Client: The target is a GFA family protein from Rhizobium: MDDKSENSATRRLRGGCMCGAMTYEVADRFLYAINCHCSKCRRTTGSAFKPIAGVAPEDFSITTGKHRLFRHGDPDGIHDLHCQTCGALVYSWIAENGTVKVHVPMGTLIDPPSMKPSMHIFVASKAPWYEILDDLPQFDGFPT

The starting minibinder is: NEEEARRKKMMKAMMNKMKKQAKKAIKKLKKKKGKKASKKEIKKILEQRARAFMDAYYFMFGQ

Folding the sequences together gives this model.
């Protein structure tokens, strides 16, 4: 039994793109939250890093605009889902080695999640114009 | 089996890195505050590293 698990009372968080054409709901029981500084994450968001919240796919659902997604990447593997209208990165589908996760860019959440990022990864690719000022663990690549 | 042995080895490496990061953070805290660094502040650093370890585990292994 997971002590952090709630029955039907698990809080549902709203999120979506910039223009409102795409909205989602996600259960507030993320598996992890991590700040990724890799060059792909920086370029796909236009930001110093991507704050990623990982969640099981059964805990995530598109509520509006499911047919208005632009997909970039491997449709059978790892790909990013953007709003067709405004371009915002709404979520990523991470299918690897027989498992699937959904990565939510935490900036698209409207309701605040209970989990905060716990580390920085791929700091070897950190933007040279950005300084990490927190005391969270940092890893040059994967946290191994 | 082989897959479990690989996971255990990687988990040990991840744990060792988190311990090293925690020691560094505690050393930095003590340098800043000297003897005024409380047990509560040190406990918070250790708790942050434990959370980071669990996040790293789920990020790497997906379950």
């Amino acid at each position: 039994m997971d002590d952090k698990s709630e029955n039907s009372a698990t809080r549902r968080l709203r999120g979506g793109c910039m223009c409102g054409a795409m909205t989602y709901e996600v259960a507030d029981r993320f598996l992890y939250a991590i700040n990724c500084h890799c060059s792909k994450c920086r370029r796909t968001t236009g930001s110093a890093f991507k704050p990623i919240a990982g969640v099981a796919p059964e805990d995530f659902s598109i509520t509006t605009g499911k047919h208005r997604l632009f997909r970039h990447g491997d449709p059978d593997g790892i790909h990013d889902l953007h709003c067709q209208t405004c371009g915002a990165l709404v979520y990523s589908w991470i299918a690897e080695n027989g498992t699937v996760k959904v990565h939510v860019p935490m900036g698209t959440l409207i309701d605040p999640p209970s989990m905060k990022p716990s580390m920085h990864i791929f700091v070897a690719s950190k933007a040279p114009w950005y300084e990490i000022l927190d005391d969270l663990p940092q890893f040059d690549g994967f946290p191994t | 089996n082989e897959e479990e042995a690989r996971r255990k080895k990687m988990m040990k490496a991840m744990m060792n890195k988190m311990k090293k990061q925690a020691k560094k953070a505690i050393k930095k805290l003590k340098k800043k505050k000297g003897k005024k660094a409380s047990k509560k502040e040190i406990k918070k650093i250790l708790e942050q590293r434990a959370r980071a370890f669990m996040d790293a585990y789920y990020f790497m292994f997906g379950q």

Consultant: All structures and binding outcomes here are computed estimates, and none has been measured.

Client: Round one edits the binder's second helix: A to R at position 52 and F to V at position 59. A52 touches target S118, and F59 nestles among target Y32, I34, I121, F142 and P143. Does predicted affinity rise or fall?

Consultant: It falls sharply, and no reliable bound arrangement emerges. Arginine may crowd the site, or valine may underfill the hydrophobic pocket. We keep the starting design.

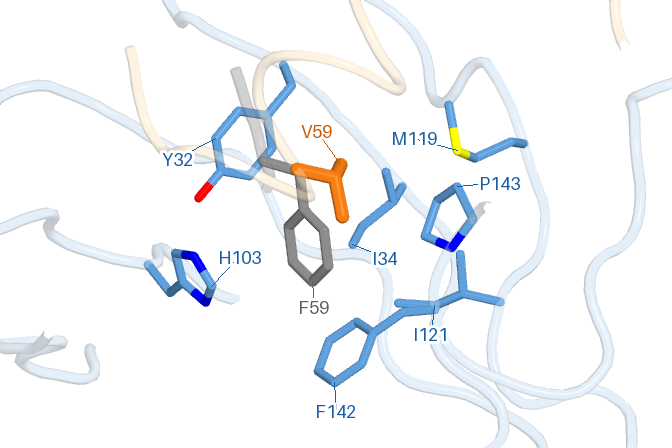
F to V at position 59 near target Y32, I34 and F142, with the old side chain gray, the new orange and the target blue. The close-ups each come from a single predicted structure, whose polar contacts are dashed; the text counts only contacts that most of the models share.

Client: Next come D to F at position 55 and F to I at position 59. D55 touches target Y32 and hydrogen-bonds to S118 and the A33 backbone. Is binding preserved?

Consultant: No, it is predicted to be much weaker, again without a dependable placement. Phenylalanine cannot make those bonds, and isoleucine may fit the pocket poorly.

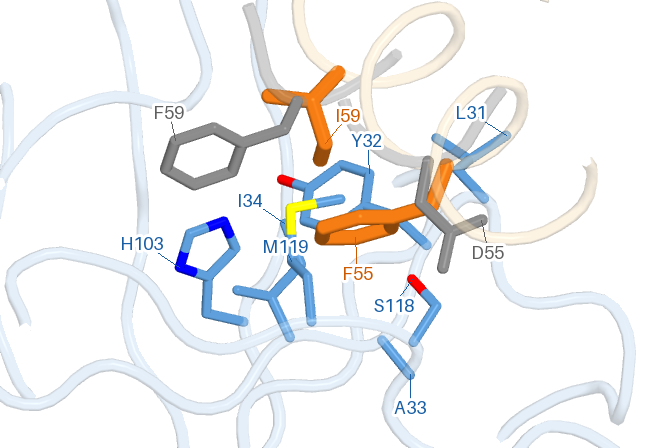
D to F at position 55 and F to I at position 59, overlaid on the earlier pose near target Y32, A33 and S118.

Client: Take Q to V at position 21 and A to M at position 56. Q21 touches target P137 and bonds to the Q138 backbone; A56 meets target M119 and P143. Should this bind worse?

Consultant: Yes, by prediction. V21 keeps P137 but loses the bond. M56 adds target F142, yet other contacts disappear, so its bulk may shift the binder.

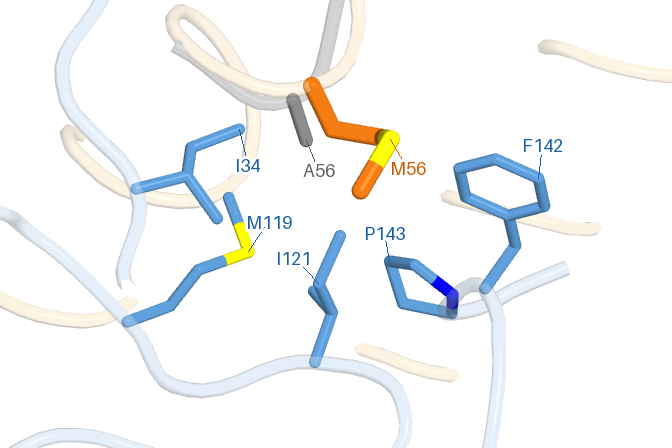
A to M at position 56 near target M119, F142 and P143.

Client: What happens with M to V at position 14 and K to F at position 30? In the first helix, M14 touches target T144, while K30 has no lasting partner.

Consultant: Predicted affinity holds steady. V14 still reaches T144 and F30 finds no partner, which probably explains it. Neither edit is kept.

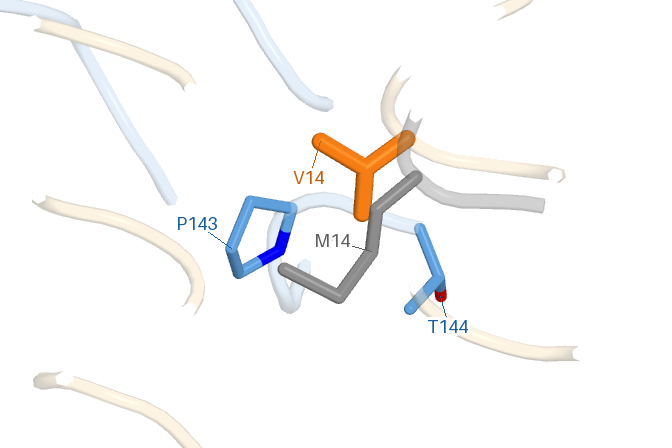
M to V at position 14 near target P143 and T144.

Client: Now M to L at position 18 and R to Y at position 49. Both old residues touch target P137; M18 also meets F139, and R49 bonds to the D135 backbone. Gain or loss?

Consultant: A predicted gain, making this the best design so far. L18 keeps both contacts, and Y49 rests on P137. Aromatic rings suit proline, though either edit could be responsible.

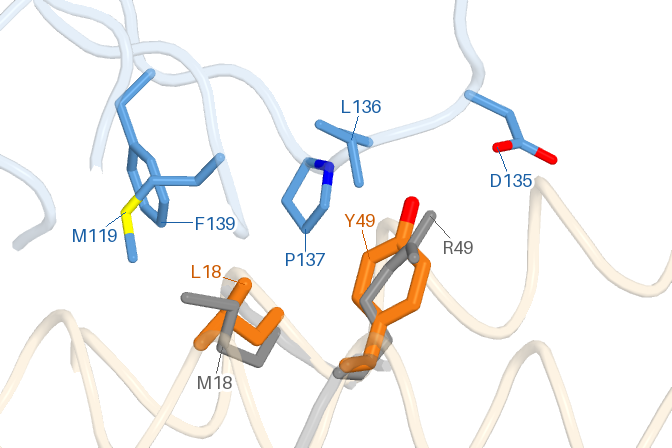
M to L at position 18 and R to Y at position 49 near target P137 and F139.

Client: Building on that, does binding survive Q to H at position 48 and F to E at position 59? Q48 touches target L136 and bonds to the D135 backbone; F59 fills its pocket.

Consultant: No, predicted binding drops steeply, with no trustworthy complex. Burying a charge among hydrophobic residues is a likely cost, though H48 may contribute.

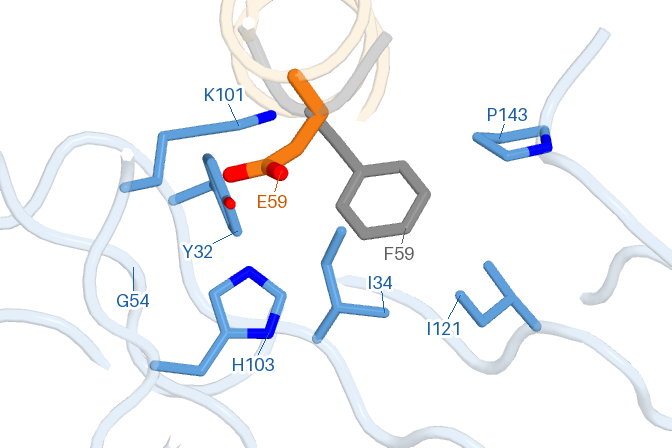
F to E at position 59, overlaid on the earlier pose near target Y32, I34 and I121.

Client: Should F to L at position 59, in that pocket, with Q to Y at position 63, which has no stable partner, bind worse?

Consultant: No, it is expected to bind about the same, and is not kept. L59 loses target I121 and F142. Y63 reaches target L31, A56, P57 and K101 and bonds to the V100 backbone, perhaps compensating.

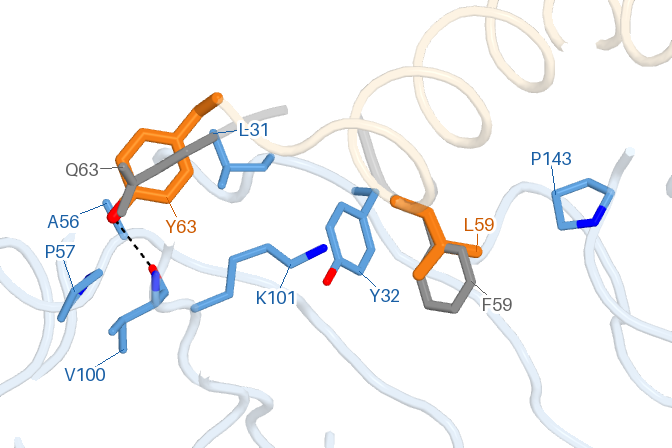
F to L at position 59 and Q to Y at position 63 near target Y32, P57 and V100.

Client: What follows from D to R at position 55 and Y to L at position 58? D55 bonds to target A33 and S118; Y58 grazes target L31, Y32 and K101.

Consultant: Predicted affinity falls. R55 touches Y32 and M115 but makes neither bond, and L58 retains only L31. Those bonds probably need a short side chain that accepts hydrogen bonds.

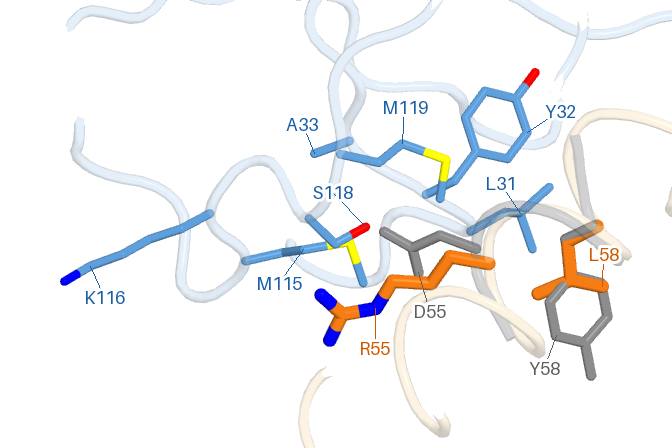
D to R at position 55 and Y to L at position 58 near target L31, A33 and S118.

Client: At the same sites, do D to I at position 55 and Y to W at position 58 gain or lose affinity?

Consultant: They lose heavily in the prediction. I55 touches target Y32, I34 and M119, while W58 meets L31, Y32 and K101. Hydrophobic contact apparently cannot replace aspartate's bonds, though tryptophan may share the blame.

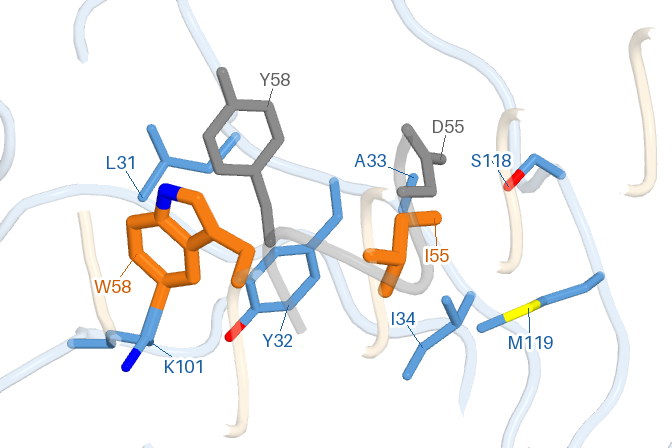
D to I at position 55 and Y to W at position 58 near target Y32, A33 and I34.

Client: Is binding preserved with Q to A at position 21, beside target P137 and Q138, and F to L at position 59, in the pocket?

Consultant: No, predicted binding is reduced. A21 loses its contacts, and L59 again misses I121 and F142, this time without Y63 to offer possible compensation.

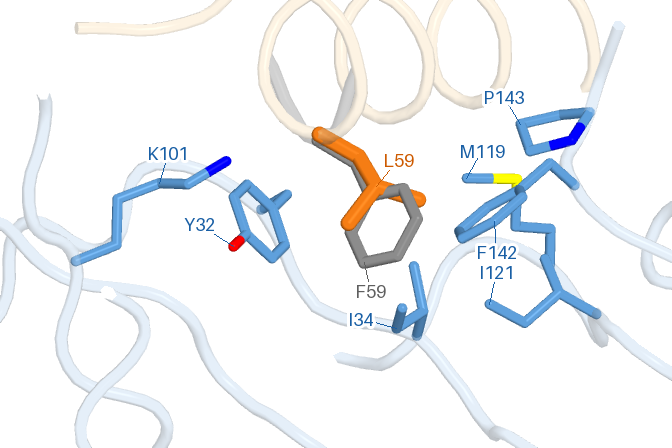
F to L at position 59 near target I34, I121 and F142.

Client: Consider K to A at position 17 and M to R at position 60. K17 touches target F139 and T144; M60 touches F142, P143 and T144. Should binding be worse?

Consultant: No, it is modelled as similar. A17 retains only T144 and R60 only F142. Contacts shift elsewhere, so this region may be adaptable. The best design so far stands.

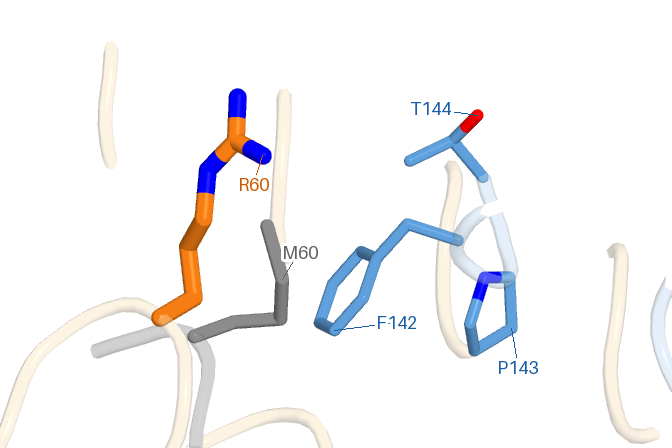
M to R at position 60 near target F142, P143 and T144.

Client: What happens with Y to I at position 58, lightly touching target L31, Y32 and K101, and M to I at position 60, against the target's tail?

Consultant: Computed affinity holds, and neither edit is kept. I58 touches Y32 and its backbone bonds to K101; I60 keeps methionine's partners. Neither site seems to need its original shape.

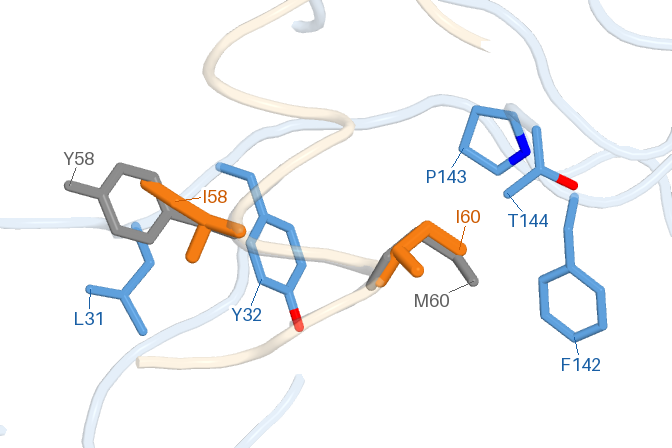
Y to I at position 58 and M to I at position 60 near target Y32 and P143.

Client: Does M to V at position 10 with M to V at position 14 gain or lose? M10 skims target T144, and M14 rests against it.

Consultant: It gains predicted affinity and becomes the best design so far. Both valines only brush the target's tail, so contacts don't explain this. V14 made little difference alongside F30, hinting at V10 or the combination.

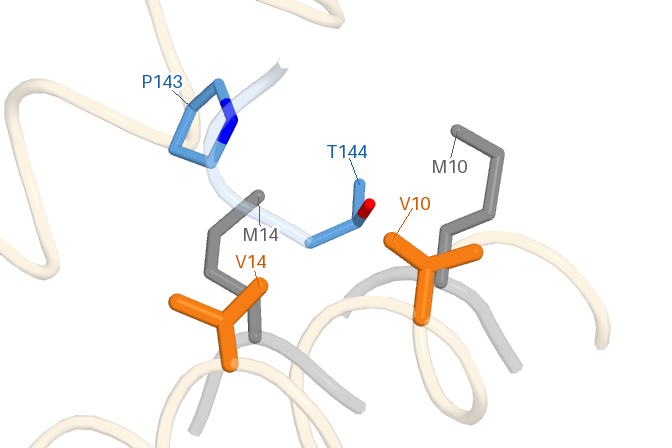
M to V at positions 10 and 14 near target P143 and T144.

Client: From there, is binding preserved with Q to M at position 21 and R to Q at position 51? Q21 engages target P137 and Q138; R51 grazes target L31, M115 and S118.

Consultant: Essentially yes, by prediction, though we keep neither. M21 covers P137 and F139, perhaps offsetting the lost hydrogen bond, and Q51 remains peripheral.

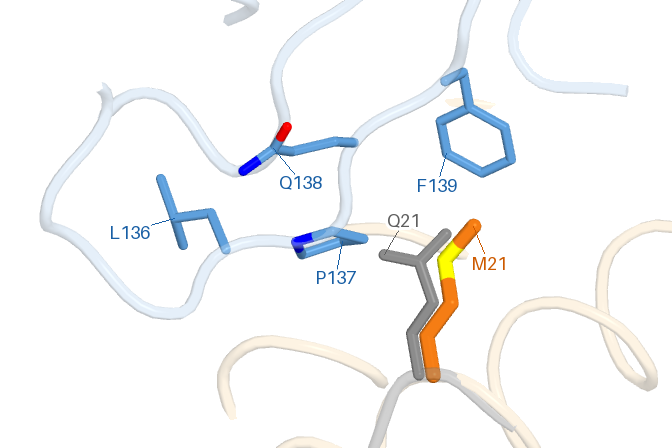
Q to M at position 21 near target P137, Q138 and F139.

Client: Should Y to K at position 49 and A to N at position 52 bind worse? Here Y49 touches target P137 and bonds to the D135 backbone; A52 touches S118.

Consultant: Yes, far worse in the prediction. K49 loses both partners. N52 bonds to S118 and reaches M119, but binder D55 loses its A33 bond. Lost packing and crowding are both plausible.

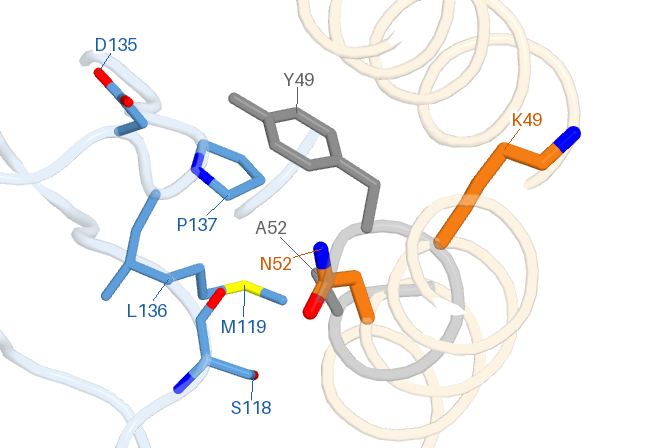
Y to K at position 49 and A to N at position 52 near target S118, D135 and P137.

Client: What about L to M at position 18, against target P137 and F139, with R to K at position 51, at the interface edge?

Consultant: Predicted affinity is steady, so neither is adopted. M18 keeps F139 and K51 touches target M115. Both edits conserve the chemistry, which probably suffices.

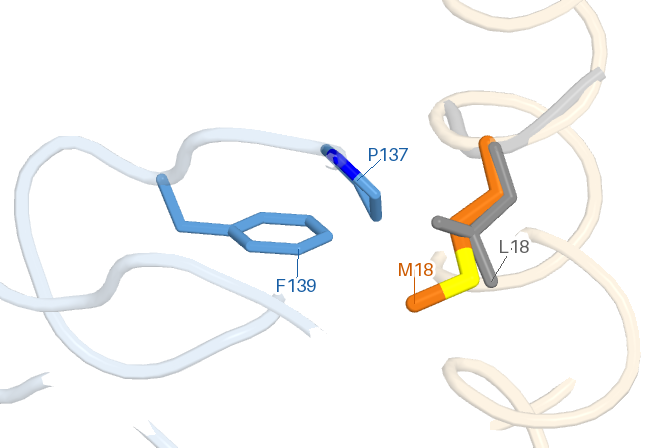
L to M at position 18 near target P137 and F139.

Client: Do L to I at position 18, on that same patch, and K to E at position 28 gain or lose? K28 forms a salt bridge with target D135.

Consultant: They lose predicted affinity. I18 touches only F139, as M18 did without evident harm. That suggests E28, which breaks the bridge and may repel D135, though isoleucine's branching could matter.

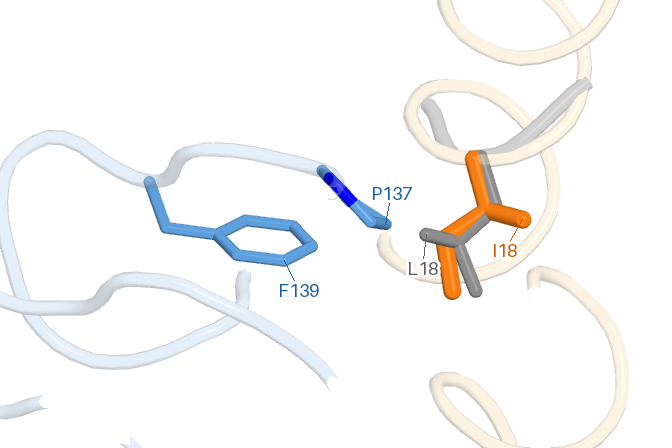
L to I at position 18 near target P137 and F139.

Client: Is binding preserved with L to E at position 18 and Y to F at position 49? Both old residues cover target P137, with L18 also on F139 and Y49 bonded to D135.

Consultant: No, predicted binding is greatly reduced. E18 puts a charge against F139, and F49 keeps P137 but lacks the hydroxyl for the bond. Either could be costly.

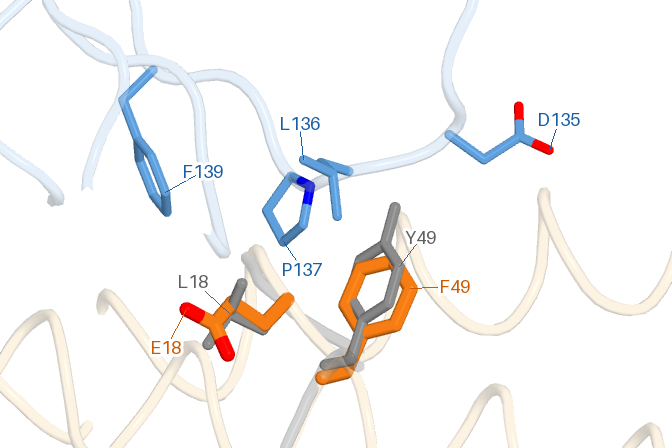
L to E at position 18 and Y to F at position 49 near target D135, P137 and F139.

Client: Which design comes out best overall?

Consultant: The one carrying V10, V14, L18 and Y49, predicted to bind far better than the start: NEEEARRKKVMKAVMNKLKKQAKKAIKKLKKKKGKKASKKEIKKILEQYARAFMDAYYFMFGQ

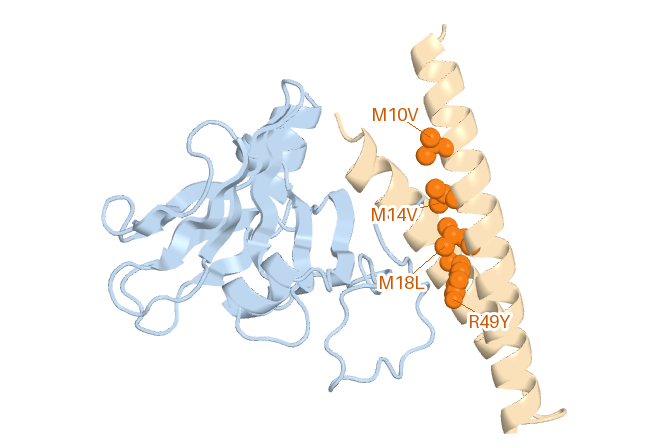
The final complex, with the target pale blue, the binder pale orange and the changed side chains as orange spheres.

Client: What does this target want from a binder?

Consultant: Since the edits came in pairs, individual preferences are inferences. The predictions favor F59 in the pocket around target Y32, I34 and F142, with D55 bonding to target A33 and S118 and small residues at binder positions 52 and 56.

Along target D135 to F139, they favor leucine or methionine at binder position 18, tyrosine at 49, a longer side chain such as glutamine or methionine at 21, and lysine at 28. Valines at 10 and 14 are favored together, while 17, 51, 58 and 60 tolerate some change. They argue against replacing D55, shrinking F59 without compensation, and placing negative charge at 18, 28 or 59.